# Designing a minibinder for a SHOCT domain-containing protein

The target was a SHOCT domain-containing protein from the Terrabacteria group.

Target sequence: MSAGQATTLQATPVVIRFRDNEILEGSVPKLDFDLADLTLRVPDGSSNNRTMIVPLAAIKSVLLDRCPFTAEPDGTSLRKAAIRFWDGDVLKGYLGADPLRHRHAMSLHLVSPALDEVEVLAIPYTAVKAIFFVKAWDGRPPVFMRETGHWTLNRADTPLLDLLGEIRSLTNLRTRGEITIAEFERRRQQVLDRI

Starting binder sequence: VPFENLSPRGKRRERRRQRRIRRRLLLKYYKEDLEYFEEQYEKAERMKERGEGDPEEVEKELEYTKGEIEILEEVIEHLKKQ

In silico complex, binder last:
């Protein structure tokens, strides 16, 4: 006669980004986005074992896996996507498959803009404003030309990877005189060397 | 055969293969971006010639799209030289 065992389900290691951008690493014994919260175990250390209940409403994103991107020579088809969060952050990358929709979150495989990495993310609906599928990486606010509504987000640039945005930011710093031409060229080349 | 099980020579070949594919895809996607911004620049240029729209906003569009085109052209050139 067997009782349910803790080892019958393998805990999922995760990295949780909270809505205030704090990061916490741990494992989730039973990952289930049909529930509005998750149970997180923080790795054992010198302190007490720690288990916490984290509402999905407190979470901005959950990193479930990260691996190298492997492309197929004649079959890779990706869409440019921008994930806009309610806090104004934008996460940019490529999506092949549509997001998998659970009751309280979406899970998706996001290919980095440099096409070198895939992140498997779970994004609670409470944190995301929209996922935009775009023709081009346009860094401006979603409004354009004179018929724009005013958007109060402070900028489209984010801590998220955006190669074109990095080059534009460096150009702006040089134009304002905040870095020298030599510093601009060095840092720009560092960005280009990543691809 | 999984990458981890490849010989050292096999791993080098697969890494080179993946770099070539990635470069090709990046070129494809950045060329699509370039076409988009060239179209936006041309539209704004026509608006300026015809006196259509708010002149200040048309000039902002021309300046922005030209900047993006210049960045994209350099990124594409860099990738071609890889």
């Amino acid at each position: 006669m067997s009782a349910g065992q803790a080892t019958t389900l393998q805990a999922t290691p995760v990295v949780i980004r909270f809505r205030d951008n704090e990061i916490l690493e741990g494992s989730v014994p039973k990952l289930d986005f049909d529930l509005a919260d998750l149970t997180l175990r923080v790795p054992d250390g010198s302190s007490n074992n720690r288990t916490m209940i984290v509402p999905l409403a407190a979470i901005k994103s959950v990193l479930l896996d990260r691996c190298p991107f492997t492309a197929e020579p004649d079959g890779t088809s990706l869409r440019k996507a921008a994930i806009r969060f309610w806090d104004g952050d934008v996460l940019k990358g490529y999506l092949g498959a549509d997001p998998l929709r659970h009751r309280h979150a979406m899970s998706l495989h996001l290919v980095s803009p440099a096409l070198d990495e895939v992140e498997v993310l779970a994004i609670p609906y409470t944190a995301v404003k929209a996922i935009f599928f775009v023709k081009a990486w346009d860094g401006r606010p979603p409004v354009f030309m004179r018929e724009t509504g005013h958007w109060t987000l402070n900028r489209a640039d984010t801590p998220l990877l955006d190669l074109l945005g990095e080059i534009r930011s460096l150009t702006n710093l040089r134009t304002r005189g905040e870095i020298t031409i030599a510093e601009f060229e060095r840092r720009r080349q560092q960005v280009l060397d990543r691809i | 055969v999984p990458f981890e099980n490849l010989s050292p020579r096999g791993k080098r070949r697969e890494r080179r293969r993946q770099r070539r594919i990635r470069r090709r895809l990046l070129l494809k996607y950045y060329k699509e971006d370039l076409e988009y911004f060239e179209e936006q620049y041309e539209k704004a240029e026509r608006m300026k010639e015809r006196g259509e729209g708010d002149p200040e906003e048309v000039e902002k569009e021309l300046e922005y799209t030209k900047g993006e085109i210049e960045i994209l052209e350099e990124v594409i050139e860099h990738l071609k030289k890889q």

All structures and binding outcomes here are predictions from modelled interfaces, not measurements.

## The two helices and their charged contacts

Leu26→Val + Asp33→Ala + Glu74→Asp in the binder was predicted to be highly damaging. Leu26 had rested against the target's Ala114, Leu115 and Ile195, while Asp33 and Glu74 had formed salt bridges with its Lys80 and Arg188. The variant could not be placed reliably, so the cause remained unclear.

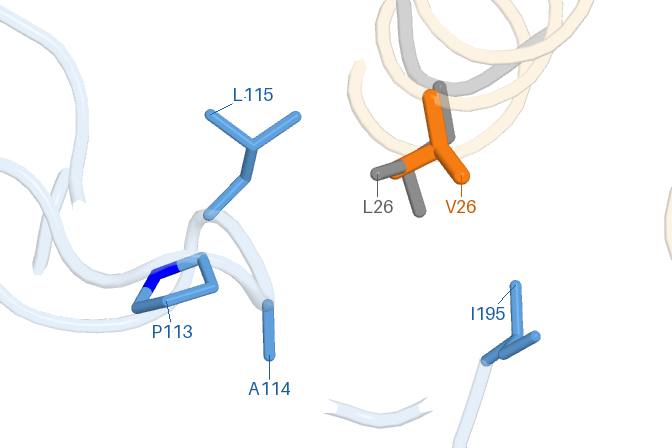
Leu26→Val near the target's Ala114, Leu115 and Ile195, with the old side chain gray, the new one orange and target residues blue. Each close-up shows one of several predicted models, with close polar atoms joined by dashes; the text goes by what most predictions agree on, which may be fewer bonds.

Glu61→Asp gave a better predicted binder and became the best design so far. The shorter acid on helix 2 kept the salt bridge to the target's Arg140, which also gained a hydrogen bond from binder Gln40. Binder Tyr64 lost its hydrogen bond to target Asp138 but met Arg168. The shorter reach may have positioned Arg140 to engage both helices.

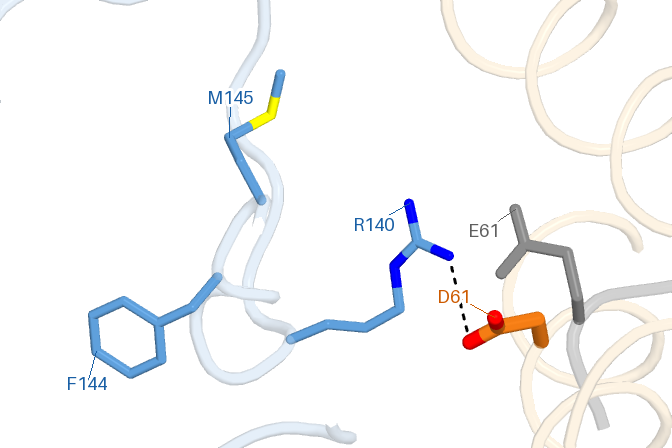
Glu61→Asp beside the target's Arg140, Phe144 and Met145.

Leu26→Asn + Asp33→Val + Glu74→Ile was predicted to be damaging. The binder shifted, and Asn26 met the target's Leu160 instead of Ala114, Leu115 and Ile195. Val33 found no lasting partner, and Ile74 touched Arg188 without pairing with its charge. Removing two salt bridges and a hydrophobic side chain probably outweighed the new contacts.

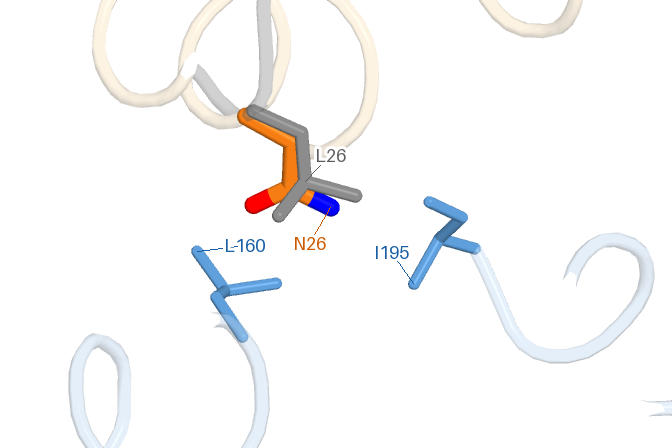
Leu26→Asn near the target's Leu160 and Ile195, with the old binder overlaid on the new pose.

Glu32→Trp was predicted to be tolerated, with no real change in binding, and was not kept. The glutamate had only grazed the target's Lys80, and the tryptophan made no persistent contact, so its large ring apparently added nothing.

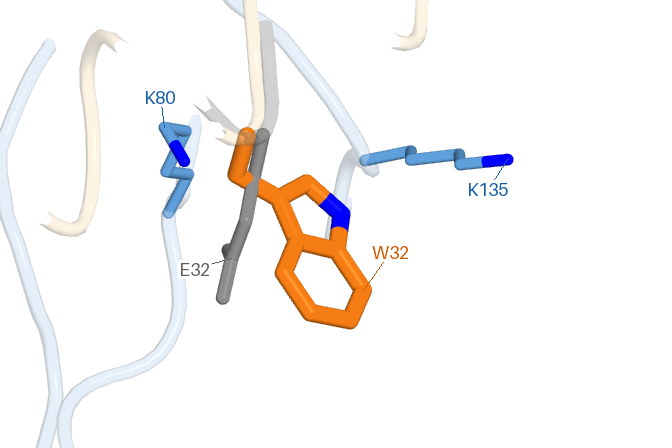
Glu32→Trp near the target's Lys80 and Lys135.

## Helix 1 and the patch around target Leu115

Tyr29→Leu + His78→Glu was predicted to be advantageous and was carried forward. Leu29 retained the tyrosine's packing against the target's Tyr94 and Leu115, but not its contacts with Leu78 and Lys80. On helix 2, Glu78 gave up the histidine's contacts with target Leu192 and Ile195. These losses do not explain the gain, and neither mutation could be credited alone.

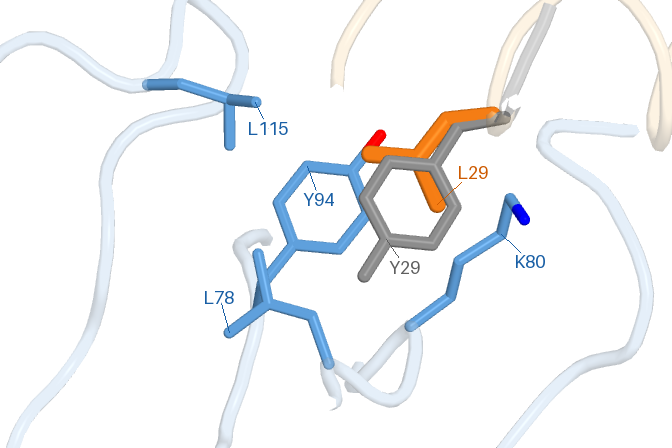
Tyr29→Leu among the target's Leu78, Lys80, Tyr94 and Leu115.

Arg17→Tyr + Leu26→Gln + Tyr30→Phe made a much poorer predicted binder than the best design so far. Tyr17 lost the arginine's salt bridge to the target's Glu72. Gln26 still met Leu115 and Phe30 still met Leu160, and both reached Ile195, but binder Leu25 came off target Leu115. A polar amide in this hydrophobic patch may have contributed.

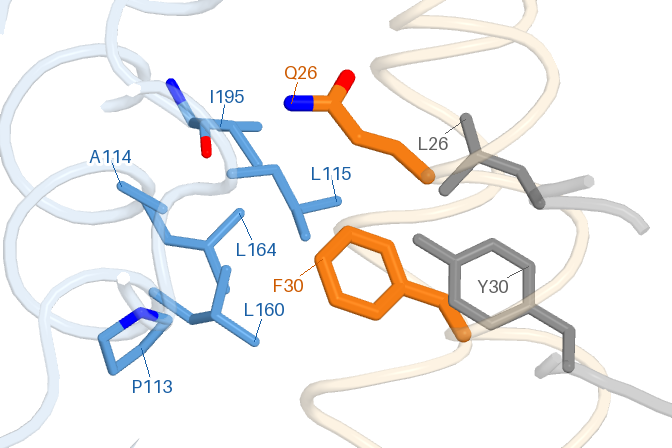
Leu26→Gln and Tyr30→Phe near the target's Leu115, Leu160 and Ile195.

With Ile21→Leu + Arg24→Lys + Leu27→Ala, predicted binding improved, giving a new best design so far. Leu21 lay against the target's Ala71 and Pro73 as isoleucine had, while Lys24 and Ala27 replaced residues with little or no contact. Further along the helix, binder Leu29 reached target Leu78, Glu32 paired with Lys80, and Asp33 hydrogen-bonded to the Trp137 backbone. Together, the mutations may have seated helix 1 better.

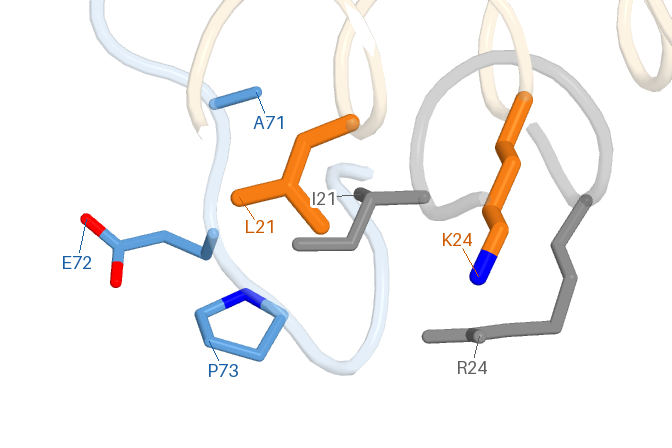
Ile21→Leu and Arg24→Lys beside the target's Ala71, Glu72 and Pro73.

## The target's C-terminal end and nearby hydrophobic surface

Gln18→Tyr + Glu78→Trp was predicted to be strongly damaging. In the best design so far, Gln18 hydrogen-bonded to the backbone of the target's Ala71, and Glu78 now did so to Gln189. The aromatic replacements still touched Thr70 and Leu192, respectively, but made neither bond. Their bulk may also have disturbed neighbours, since binder Leu21 left Ala71 and Leu79 left Ile195.

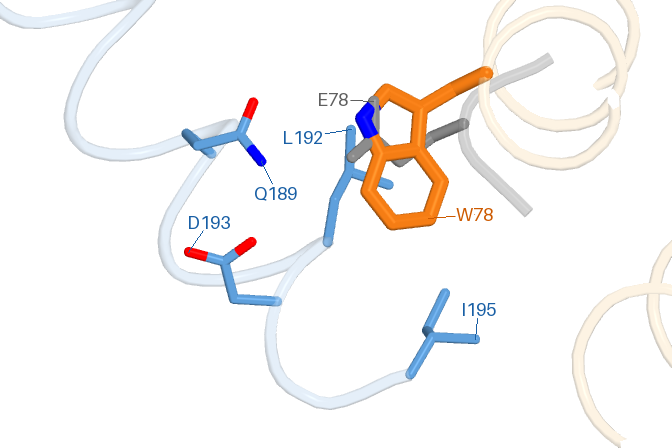
Glu78→Trp near the target's Gln189, Leu192, Asp193 and Ile195.

Leu26→Phe + Asp33→Leu + Leu79→Phe also yielded a far poorer predicted binder, with no dependable pose. Both leucines had packed against the target's Ile195, and Asp33 had linked its Lys80 and Trp137. Crowding by the rings and loss of the acid were both plausible causes.

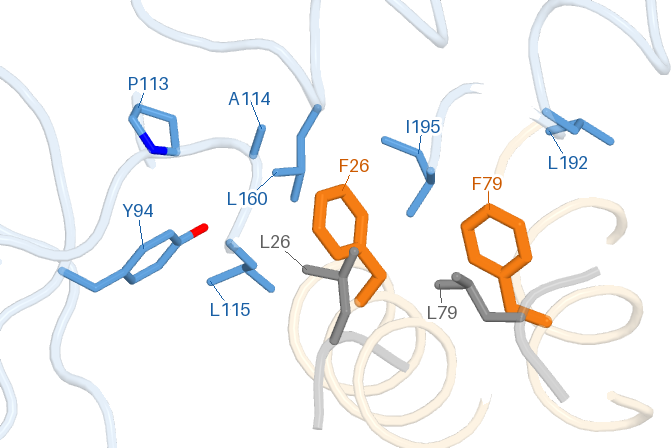
Leu26→Phe and Leu79→Phe near the target's Leu115, Leu160, Leu192 and Ile195.

On its own, Tyr30→Arg was predicted to be severely damaging. The tyrosine had packed against the target's Leu160, whereas arginine hydrogen-bonded to Tyr94 and the Pro113 backbone. The binder moved, separating its Leu29 from target Leu78 and its Gln40 from Arg140. New hydrogen bonds apparently could not replace an aromatic ring on this nonpolar surface.

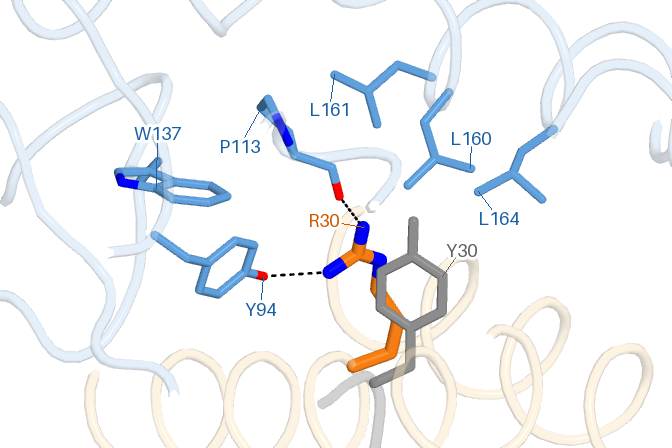
Tyr30→Arg among the target's Tyr94, Pro113 and Leu160.

Arg19→Tyr + Arg23→Thr + Glu32→Phe produced a poorer predicted binder. Both arginines had only brushed the target's C-terminal end. Tyr19 gained contacts with its Gln189 and Leu192, Thr23 made none, and Phe32 lost the salt bridge to Lys80. That bridge may have mattered, as it had not yet formed when tryptophan was tolerated here.

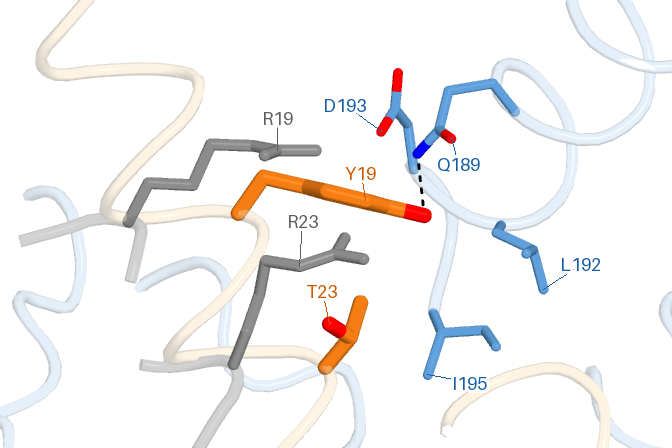
Arg19→Tyr and Arg23→Thr near the target's Gln189, Leu192, Asp193 and Ile195.

Glu78→Asp was predicted to be tolerated, performing about as well as the best design so far without replacing it. Aspartate still touched the target's Leu192. It lost the hydrogen bond to Gln189 but no longer sat close to the like-charged Asp193, two effects that may have cancelled.

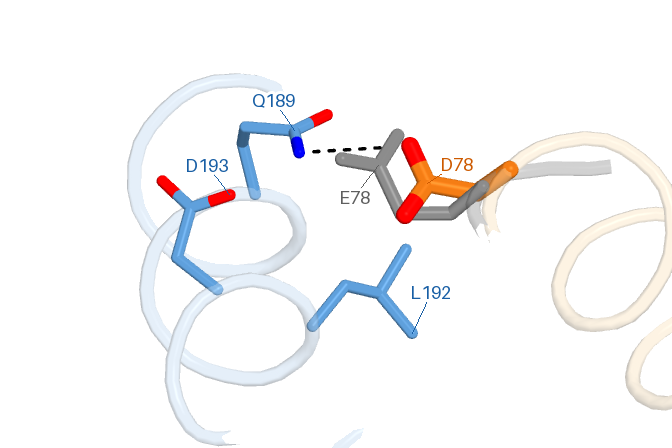
Glu78→Asp beside the target's Gln189, Leu192 and Asp193.

## The target's Lys135–Arg140 loop and other contacts

Asp33→Glu was predicted to be highly damaging. Glutamate kept the salt bridge to the target's Lys80 and the packing on Ala136, but lost the hydrogen bond to the Trp137 backbone. Binder Glu32 also parted from Lys80, and Tyr36 from Asp138. One extra methylene seemingly upset the whole network, suggesting that length mattered here as well as charge.

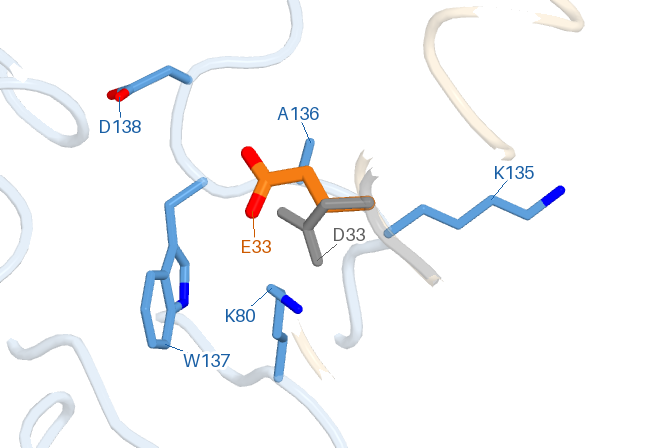
Asp33→Glu beside the target's Lys80, Ala136, Trp137 and Asp138.

A poorer predicted binder resulted from Arg19→Tyr + Tyr64→Ser + Ile71→Thr. Tyr19 made no stable contact this time. Ser64 lost the tyrosine's hydrogen bond to the target's Gly139 backbone and its packing on Arg140, while Thr71 touched Ile167 instead of Leu164 and Arg168. The smaller side chains probably left helix 2 less well supported.

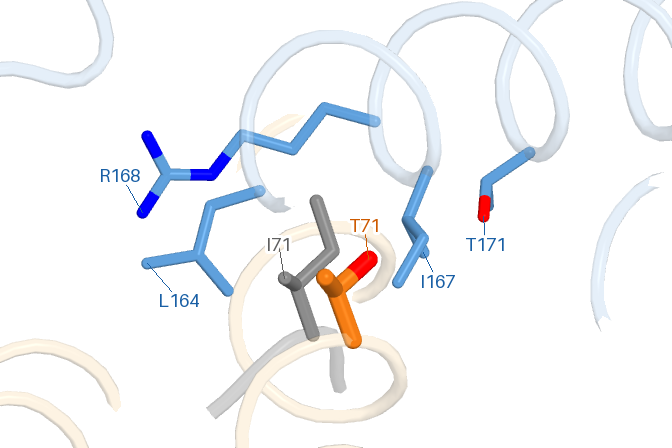
Ile71→Thr near the target's Leu164, Ile167 and Arg168.

Arg22→Val + Phe37→Lys + Gln40→Glu was predicted to be damaging. Val22 preserved the packing on the target's Phe69 and Leu115. Lys37 lost the ring's contact with Asp138 and brought a positive charge near Arg168, a likely source of repulsion. Glu40 formed a salt bridge with Arg140, but binder Asp61 lost its own, so one pairing merely replaced another.

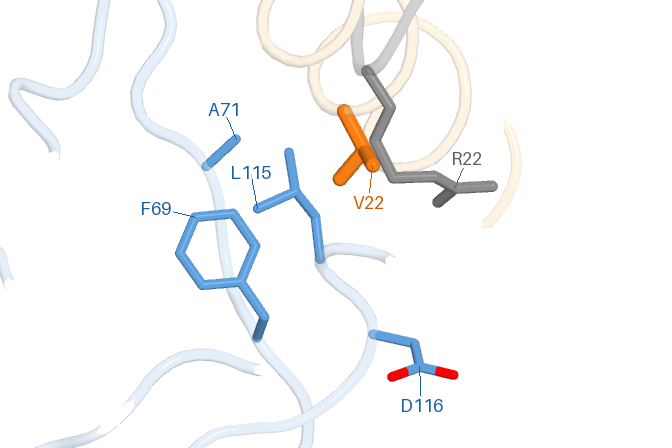
Arg22→Val near the target's Phe69 and Leu115.

Tyr36→Lys + Phe37→Ala gave a much poorer predicted binder. Tyr36 had covered the target's Lys135, Ala136 and Asp138 and hydrogen-bonded to the last, which Phe37 also touched. Lys36 only skimmed the loop, Ala37 made no lasting contact, and the pose changed. Binder Asp33 lost its hold on Ala136 and Trp137, suggesting that the rings had helped steady it.

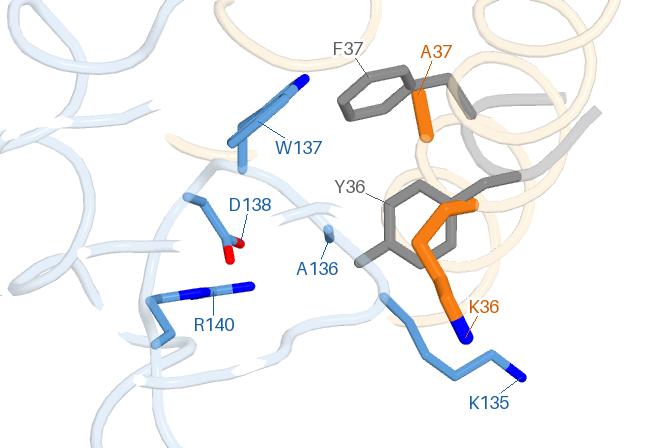
Tyr36→Lys and Phe37→Ala along the target's Lys135, Ala136, Trp137 and Asp138.

Leu25→Val + Tyr64→Phe was predicted to be strongly damaging. Valine kept the target's Leu115 but no longer reached Phe69 or Thr76. Lacking the hydroxyl, Phe64 could not hydrogen-bond to Gly139, and it also left Arg140. Either small deletion could have caused the decline.

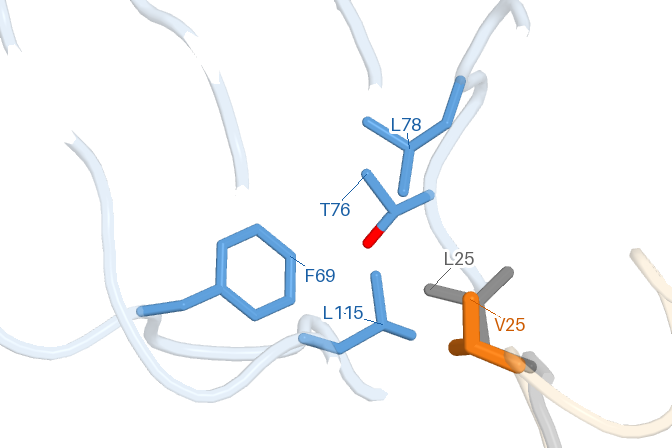
Leu25→Val among the target's Phe69, Thr76, Leu78 and Leu115.

## What this target wants from a binder

The best design overall carried Ile21→Leu + Arg24→Lys + Leu27→Ala + Tyr29→Leu + Glu61→Asp + His78→Glu. It was a far better predicted binder than the starting design, with a confidently modelled interface.

Final binder sequence: VPFENLSPRGKRRERRRQRRLRRKLLAKLYKEDLEYFEEQYEKAERMKERGEGDPEEVEKDLEYTKGEIEILEEVIEELKKQ

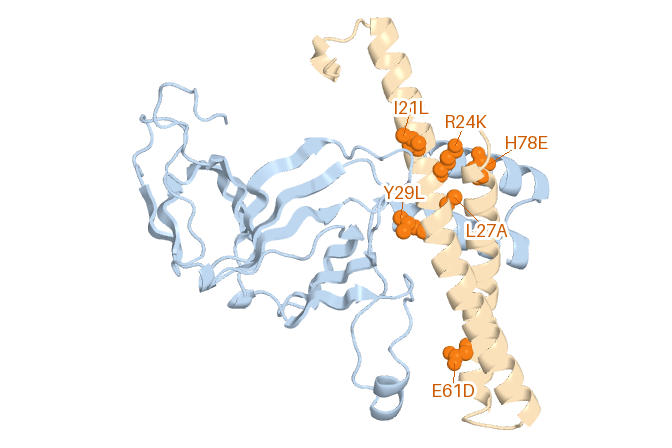
The final complex, with the target pale blue, the binder pale orange and side chains that differ from the start as orange spheres.

The predictions favor a hydrophobic stripe on helix 1: leucine at binder position 21 against target Ala71 and Pro73, leucines at 25, 26 and 29 around Leu115, and Tyr30 against Leu160. On helix 2, Ile71, Val75 and Leu79 extend the packing to target Leu164 and Ile195.

They also favor precisely sized acids, with binder Asp33 between target Lys80 and the Trp137 backbone, and Asp61 at Arg140. Binder Tyr36, Phe37 and Tyr64 lie along the target's Lys135–Arg140 loop, with both tyrosines hydrogen-bonding to it. Either acid suits binder position 78.

The clearest things to avoid are arginine at binder position 30 and glutamate at 33, each predicted to be highly damaging alone. Replacing Leu26, removing the rings facing the loop, or adding aromatic bulk at 18, 78 or 79 also accompanied poorer predicted binding, though only in combination with other mutations.